The target is a putative metal-dependent hydrolase from Cohnella.

Target sequence: MSDLEQLKYPIGNFSYDENTAAEQRQTRIEELALTASRLREAIEGLNDGQLDTPYRPGGWTVRQVVHHVADASMNGLIRAKLALTEQQPLVKTFEENDWVKLQDSSLLPVEPSLKMLEGIHERMDALLRSLPPESFSLAFQHPVSGLNTLDRLVAYFAWHGKQHAAHITSLRQREGW

Starting minibinder sequence: VPWADLTEEEQRAQGVAYLAEKRRRRRARGEEPDGDDDALFLVLNGDSGLKYTPEEIAEILSQ

Here is the predicted structure of the unmutated complex.
């Protein structure tokens, strides 16, 4: 496995086993709720120059990573609610690499997105904990990846926040920050 | 034709075109074709709900 691939996937690839999803659901909900605090801890004490450093050669800056996690989590909350209120609706994709180039992701201080993450994940946690077990089989359709149950969404976003926090903490370790 | 009324093969064909176009755009901008694209990654690793064939994956990667 290349050095580049290790930089891109510091906690390993996302993997999902639908047969064990129910057993792992509560742990994943708990992990998901920590997303904002993980990002705040990962960036603590970084100055603007450090925030504007790519997490890997050719990758996003730390600043862009933080704003991306907020955008991804916002889409995650929307998709969860769509799965709960409609019949396997087809969701709109978003172009992550284009979104992070916009001024609010490439130049803006990180605090607005950290506040977004706190609000989004507090609401997502309340929503998920309110659901009966059978609701986690409800789903949305993604035009590329296909069917996504609520259990898969929870698993994905529990991993996603940790992966991006690890992009930042791994960079800090490599740079001695 | 609504996406849900497509066959799985037709749904995958649209996914192939979409991912191939994303890779092409990134290459044209001088960027890594794969970038930080989680949807592409899920497809390549077989973790997507739609199971793409080796030929479809090869077409995506040829871009």
């Amino acid at each position: 496995m290349s050095d580049l691939e290790q930089l891109k996937y510091p906690i390993g690839n996302f993997s999902y086993d639908e047969n064990t999803a129910a057993e792992q659901r509560q742990t994943r909900i708990e992990e998901l709720a920590l997303t904002a605090s993980r990002l705040r801890e990962a960036i603590e004490g970084l100055n603007d120059g450090q925030l504007d450093t790519p997490y890997r050669p050719g990758g996003w800056t730390v600043r862009q990573v933080v704003h991306h996690v907020a955008d991804a989590s916002m889409n995650g909350l929307i998709r969860a609610k769509l799965a709960l209120t409609e019949q396997q609706p087809l969701v709109k994709t978003f172009e992550e690499n284009d979104w992070v180039k916009l001024q609010d992701s490439s130049l803006l201080p990180v605090e607005p997105s950290l506040k977004m993450l706190e609000g989004i994940h507090e609401r997502m946690d309340a929503l998920l904990r309110s659901l009966p077990p059978e609701s986690f089989s409800l789903a949305f359709q993604h035009p590329v990846s296909g069917l996504n149950t609520l259990d898969r969404l929870v698993a994905y976003f529990a991993w996603h926040g940790k992966q991006h926090a690890a992009h930042i903490t791994s960079l800090r370790q490599r740079e001695g920050w | 034709v609504p996406w849900a009324d497509l066959t799985e093969e037709e749904q995958r064909a649209q996914g192939v075109a979409y991912l191939a176009e994303k890779r092409r755009r990134r290459r044209a901008r001088g960027e890594e074709p794969d970038g930080d694209d989680d949807a592409l990654f899920l497809v390549l690793n077989g973790d997507s709900g739609l199971k793409y064939t080796p030929e479809e994956i090869a077409e995506i990667l040829s871009q």

All structures here are generated by a model, and all binding effects are predicted from them rather than measured.

Problem: Should I prioritize E32Q with D38T when choosing which binders to make?

Solution: No particular reason; predicted binding is about unchanged, and the start remains the running best. In the binder's central loop, T38 keeps the contacts with target Y156 and adds hydrogen bonding to target E96, while neutral Q32 gives up the salt bridge to target R56. Gain and loss may cancel.

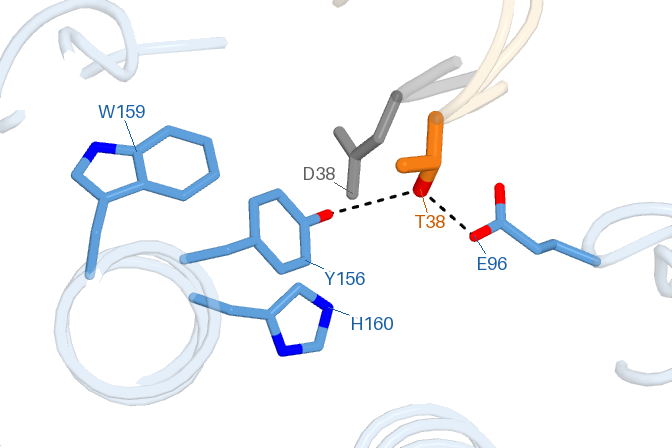
D38T near target E96, Y156, W159 and H160, with the old side chain gray, the new one orange and target residues blue. Each close-up shows one of several predicted models, with close polar atoms joined by dashes; the text follows the consensus of the predictions, so the two can differ.

Problem: What is the verdict on Y52T?

Solution: Strongly detrimental in the prediction. Binder loop residue Y52 hydrogen-bonds to the backbone of target V144, and threonine is probably too short to do so. The variant cannot be placed reliably on the target, so the tyrosine stays.

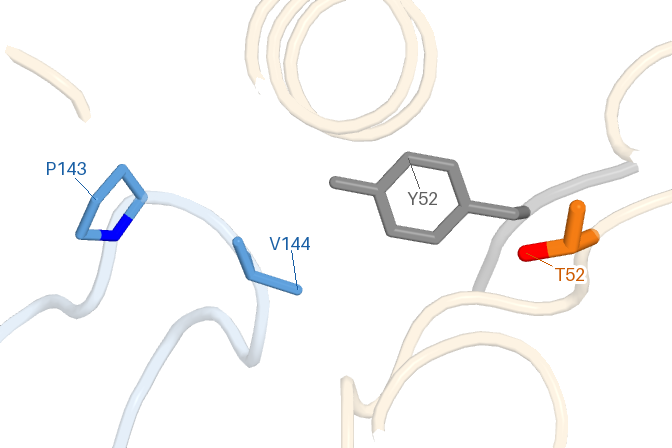
Y52T beside target P143 and V144.

Problem: Would E31D, F41Q and L50F strengthen the binder's grip?

Solution: No, modelled binding stays roughly where it was, and none is kept. D31 preserves the salt bridge to target K101. Q41, in the second helix, still lies against target Y9 and adds a hydrogen bond. F50 reaches target V144 and retains the backbone hydrogen bond to target S145, which needs no particular side chain.

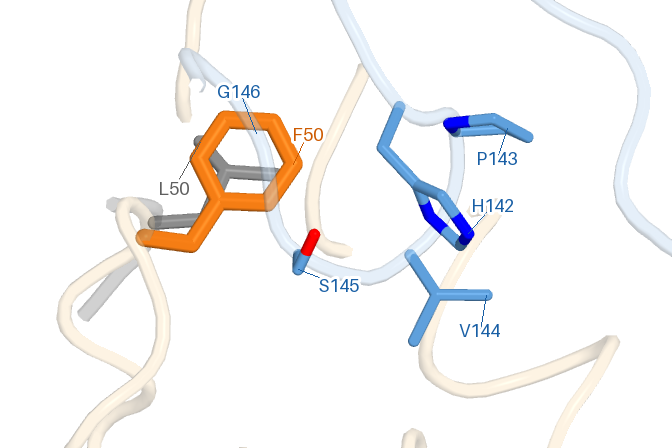
L50F alongside target H142 through G146.

Problem: Do E32Q and D37E together deserve priority?

Solution: Not particularly; computed binding is similar, so the running best stands. Q32 trades the salt bridge to target R56 for contact with target L4, and binder D36 loses contacts with target Y55, R56 and W60. E37 leaves a negative charge near target E96. The contacts do not explain why the losses cost so little.

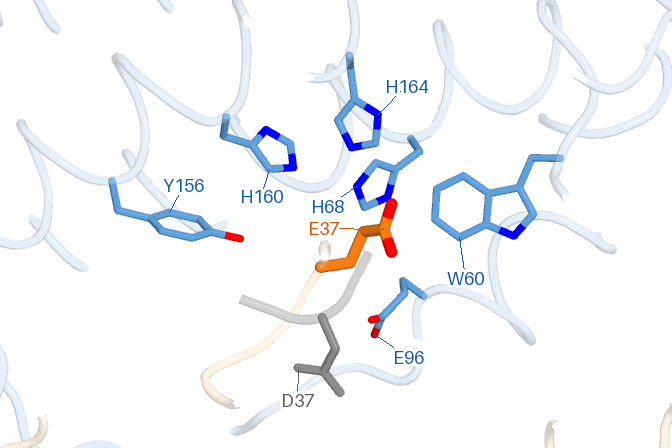
D37E among target H68, E96, H160 and H164, with the old binder laid onto the new pose.

Problem: What is the verdict on Y18N, D36M and F41Y?

Solution: Detrimental to predicted binding, so all are dropped. In the first helix, the smaller N18 loses the hydrogen bond to target E95 and most contact with target V144. M36 rests against target Y55, W60 and H164 but forfeits aspartate's polar bonds. These losses appear to outweigh the wider reach of Y41, which extends from target Y9 to N13, F14 and W159.

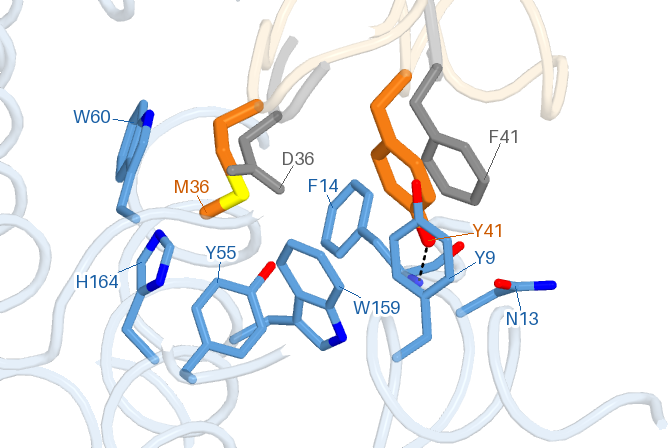
D36M and F41Y with target Y9, F14, Y55, W60, W159 and H164.

Problem: Would D47W tighten the hold on the target?

Solution: No, the predicted hold is about the same, and D47 stays. Tryptophan in this loop keeps the backbone hydrogen bond to target R152, covers target F14, S15 and Y16, and bonds to the F14 backbone. Elsewhere, binder R26 loses its hydrogen bond to target N97. More contact need not make a better design.

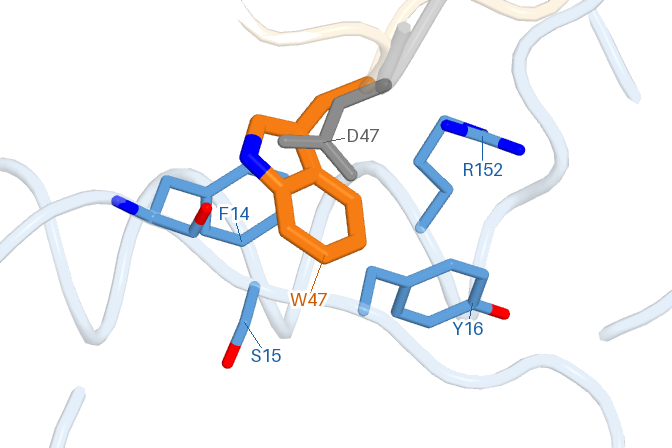
D47W beside target F14, S15, Y16 and R152.

Problem: Should I prioritize a binder carrying D37R and L42D?

Solution: No, deprioritize it; predicted binding falls sharply, with no dependable bound arrangement. Arginine might seem a better neighbor for target E96 than D37 is, but it is much bulkier. L42D, in the second helix, puts a charge where leucine meets the ring of target F14. Either edit could be responsible.

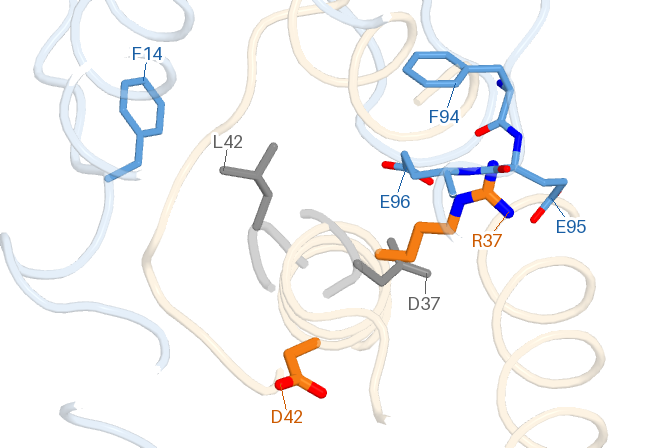
D37R and L42D near target F14, F94, E95 and E96, with the variant laid onto the earlier design's pose.

Problem: What is the verdict on L19R, R26Y and D47G?

Solution: Severely detrimental as modelled, leaving the binder's placement uncertain. In the running best, L19 touches target V144, R26 hydrogen-bonds to target N97, and the D47 backbone bonds to target R152. A charge against nonpolar valine could hurt, as could a loop loosened by glycine, but the effects cannot be separated.

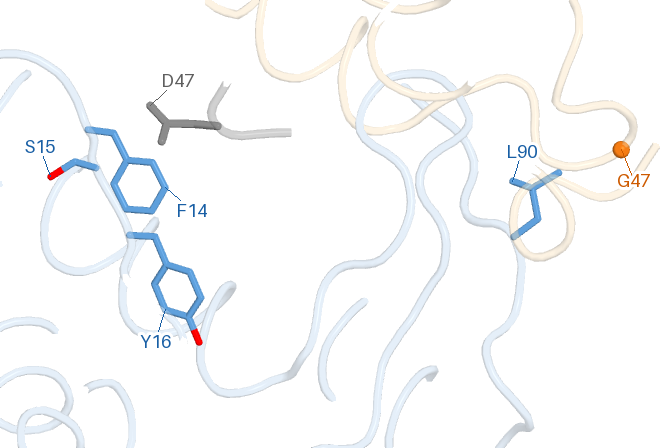
D47G near target F14, S15 and Y16, with the variant laid onto the earlier design's pose.

Problem: Would D34E, F41N and G49P strengthen the grip?

Solution: Yes, they are predicted to strengthen it, and this becomes the running best. P49 exchanges glycine's backbone hydrogen bond to target S145 for packing against target S145, L147 and R152, and its ring may stiffen the loop. N41 hydrogen-bonds to target Y9 in place of aromatic packing, while E34, like D34, only grazes target K8. The credit belongs to the set.

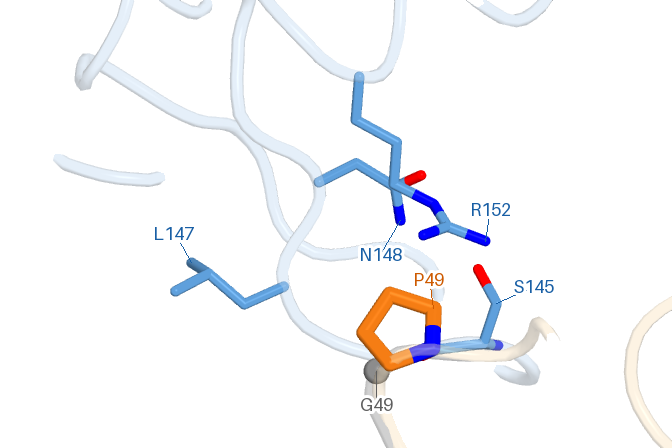
G49P with target S145, L147, N148 and R152.

Problem: Should D47Y, P49W and L50Q be a priority?

Solution: No, set them aside; expected binding drops steeply, and the new contacts cannot be trusted. All three alter the loop that holds target S145, L147 and R152. Tryptophan may be too large for proline's niche, though this trial does not isolate it.

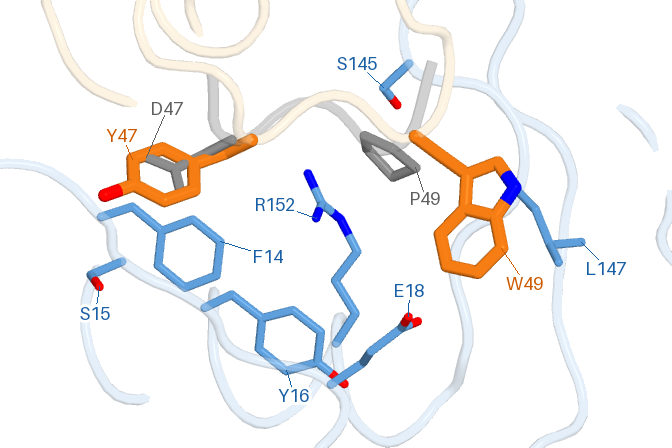
P49W and D47Y with target F14, Y16, S145, L147 and R152.

Problem: What is the verdict on D47Q?

Solution: Beneficial in the prediction, and it is carried forward. Q47 keeps the backbone bond to target R152, settles against target F14 and S15, and hydrogen-bonds to the backbone of target Y16. Tryptophan reaches this stretch without benefit in the starting design, so the slim amide and its particular hydrogen bond may matter more than coverage.

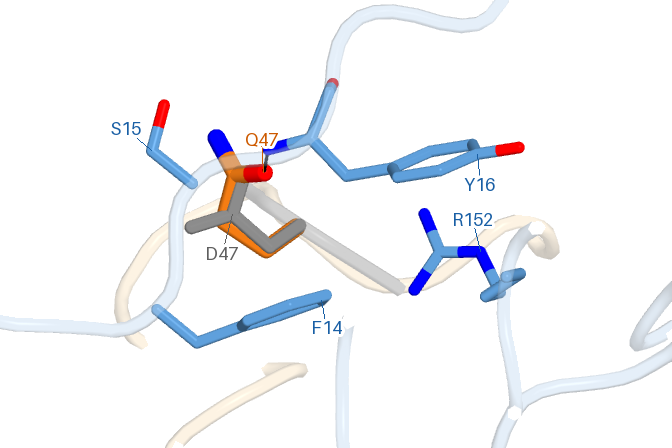
D47Q beside target F14, S15, Y16 and R152.

Problem: Would R26L with L42V make the binder hold on more firmly?

Solution: Yes, computed binding is far stronger, and both edits join the running best. In the first helix, L26 sits against target N97, which R26 by now only brushes. V42 keeps contact with target F14 but leaves target Y156. Elsewhere, binder R25 gains a salt bridge to target E95 and binder E32 loses one to target R56, suggesting that the pair lets the interface resettle.

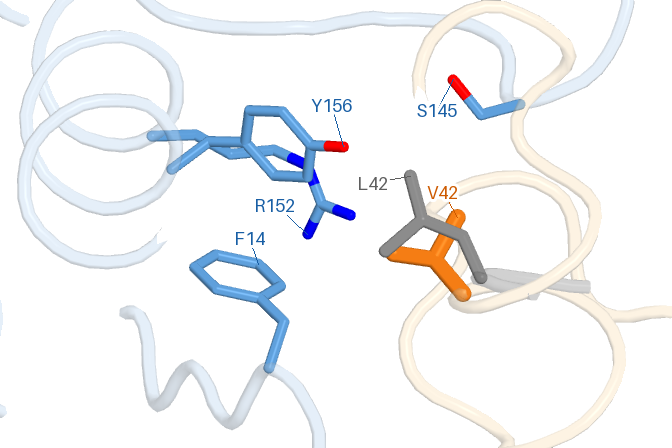
L42V with target F14, S145, R152 and Y156.

Problem: Should I favor a binder with Y18R, E31S and E34L?

Solution: No, pass it over; predicted binding is much weaker. In the running best, E34 now engages target Y55, W60 and N97 and forms a salt bridge with target R56, whereas L34 merely skims target K8. S31 loses the salt bridge to target K101, and R18 the hydrogen bond to target E95. Each lost polar link may contribute.

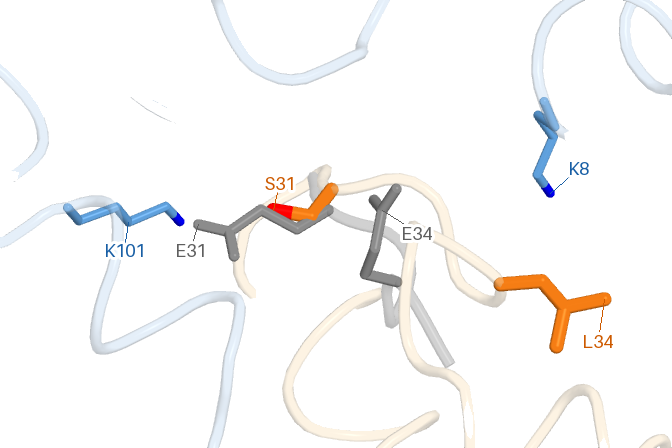
E34L and E31S near target K8 and K101, with the old binder laid onto the new pose.

Problem: What is the verdict on V43A?

Solution: Highly detrimental, by prediction, so V43 stays. This second-helix valine hardly touches target V144, and alanine makes no lasting contact. Binder D36 also loses its bonds to target H68 and H160. The direct contact is too slight to explain the drop, so valine may support the binder's own shape.

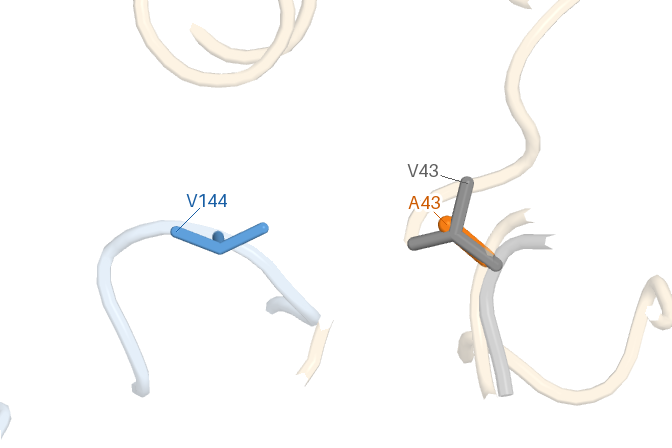
V43A near target V144.

Problem: Would E34D improve the grip?

Solution: No, it weakens the modelled grip, and E34 is retained. Aspartate has the same charge but is one carbon shorter, and it loses target Y55, R56, W60 and N97, leaving only faint contact with target K8. Reach seems to matter here as well as charge.

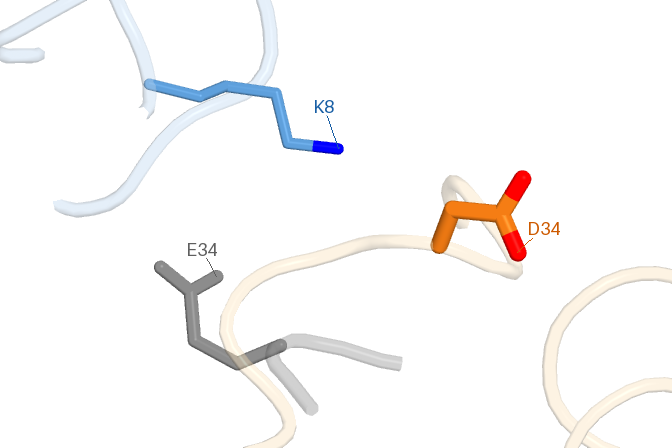
E34D near target K8, with the old binder laid onto the new pose.

Problem: Should I prioritize V42Y?

Solution: No, deprioritize it; predicted binding falls. Tyrosine keeps the contact with target F14 and adds target S145 and Y156, so the contacts alone do not explain the result. The large ring may crowd a site that suits a compact side chain.

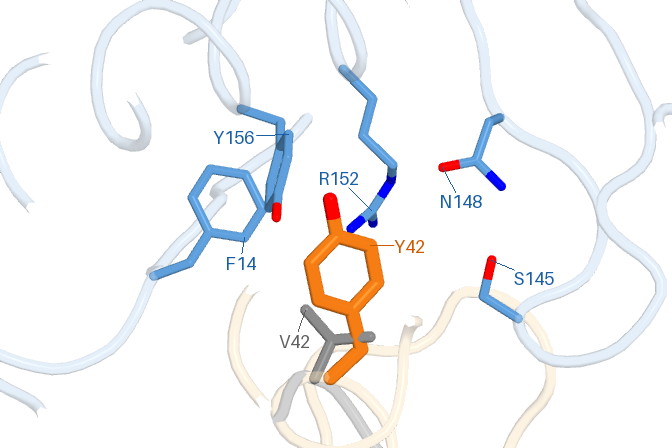
V42Y among target F14, S145, R152 and Y156.

The best design overall carries R26L, D34E, F41N, L42V, D47Q and G49P, and is predicted to bind far better than the start.

Final sequence: VPWADLTEEEQRAQGVAYLAEKRRRLRARGEEPEGDDDALNVVLNGQSPLKYTPEEIAEILSQ

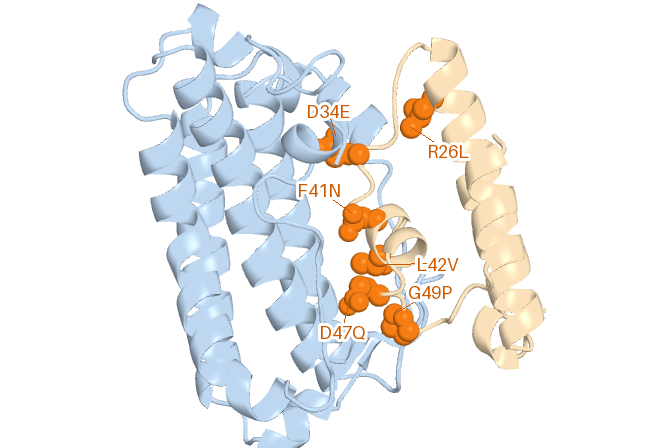
The final complex, with the target pale blue, the binder pale orange and side chains that differ from the start as orange spheres.

The predictions favor a binder with polar side chains long enough to reach their partners. Single edits support glutamate at 34 for target Y55 and R56, glutamine at 47 for the backbone of target Y16, and tyrosine at 52 for the backbone of target V144. In the second helix, they favor valine over tyrosine at 42, against target F14, and valine over alanine at 43.

Grouped edits give less direct support to leucine at 26 against target N97, asparagine at 41 beside target Y9, proline at 49 against target S145 and L147, tyrosine at 18 for target E95, and an acid at 31 for target K101. In the final model, binder D36 also bonds to target H68, H160 and H164, and binder D37 pairs with target R79.

The predictions argue against shortening 34, 43 or 52 and against a bulky ring at 42. More tentatively, they warn against combining a positive charge at 37 with a negative one at 42, or replacing several residues of the 47 to 50 loop at once.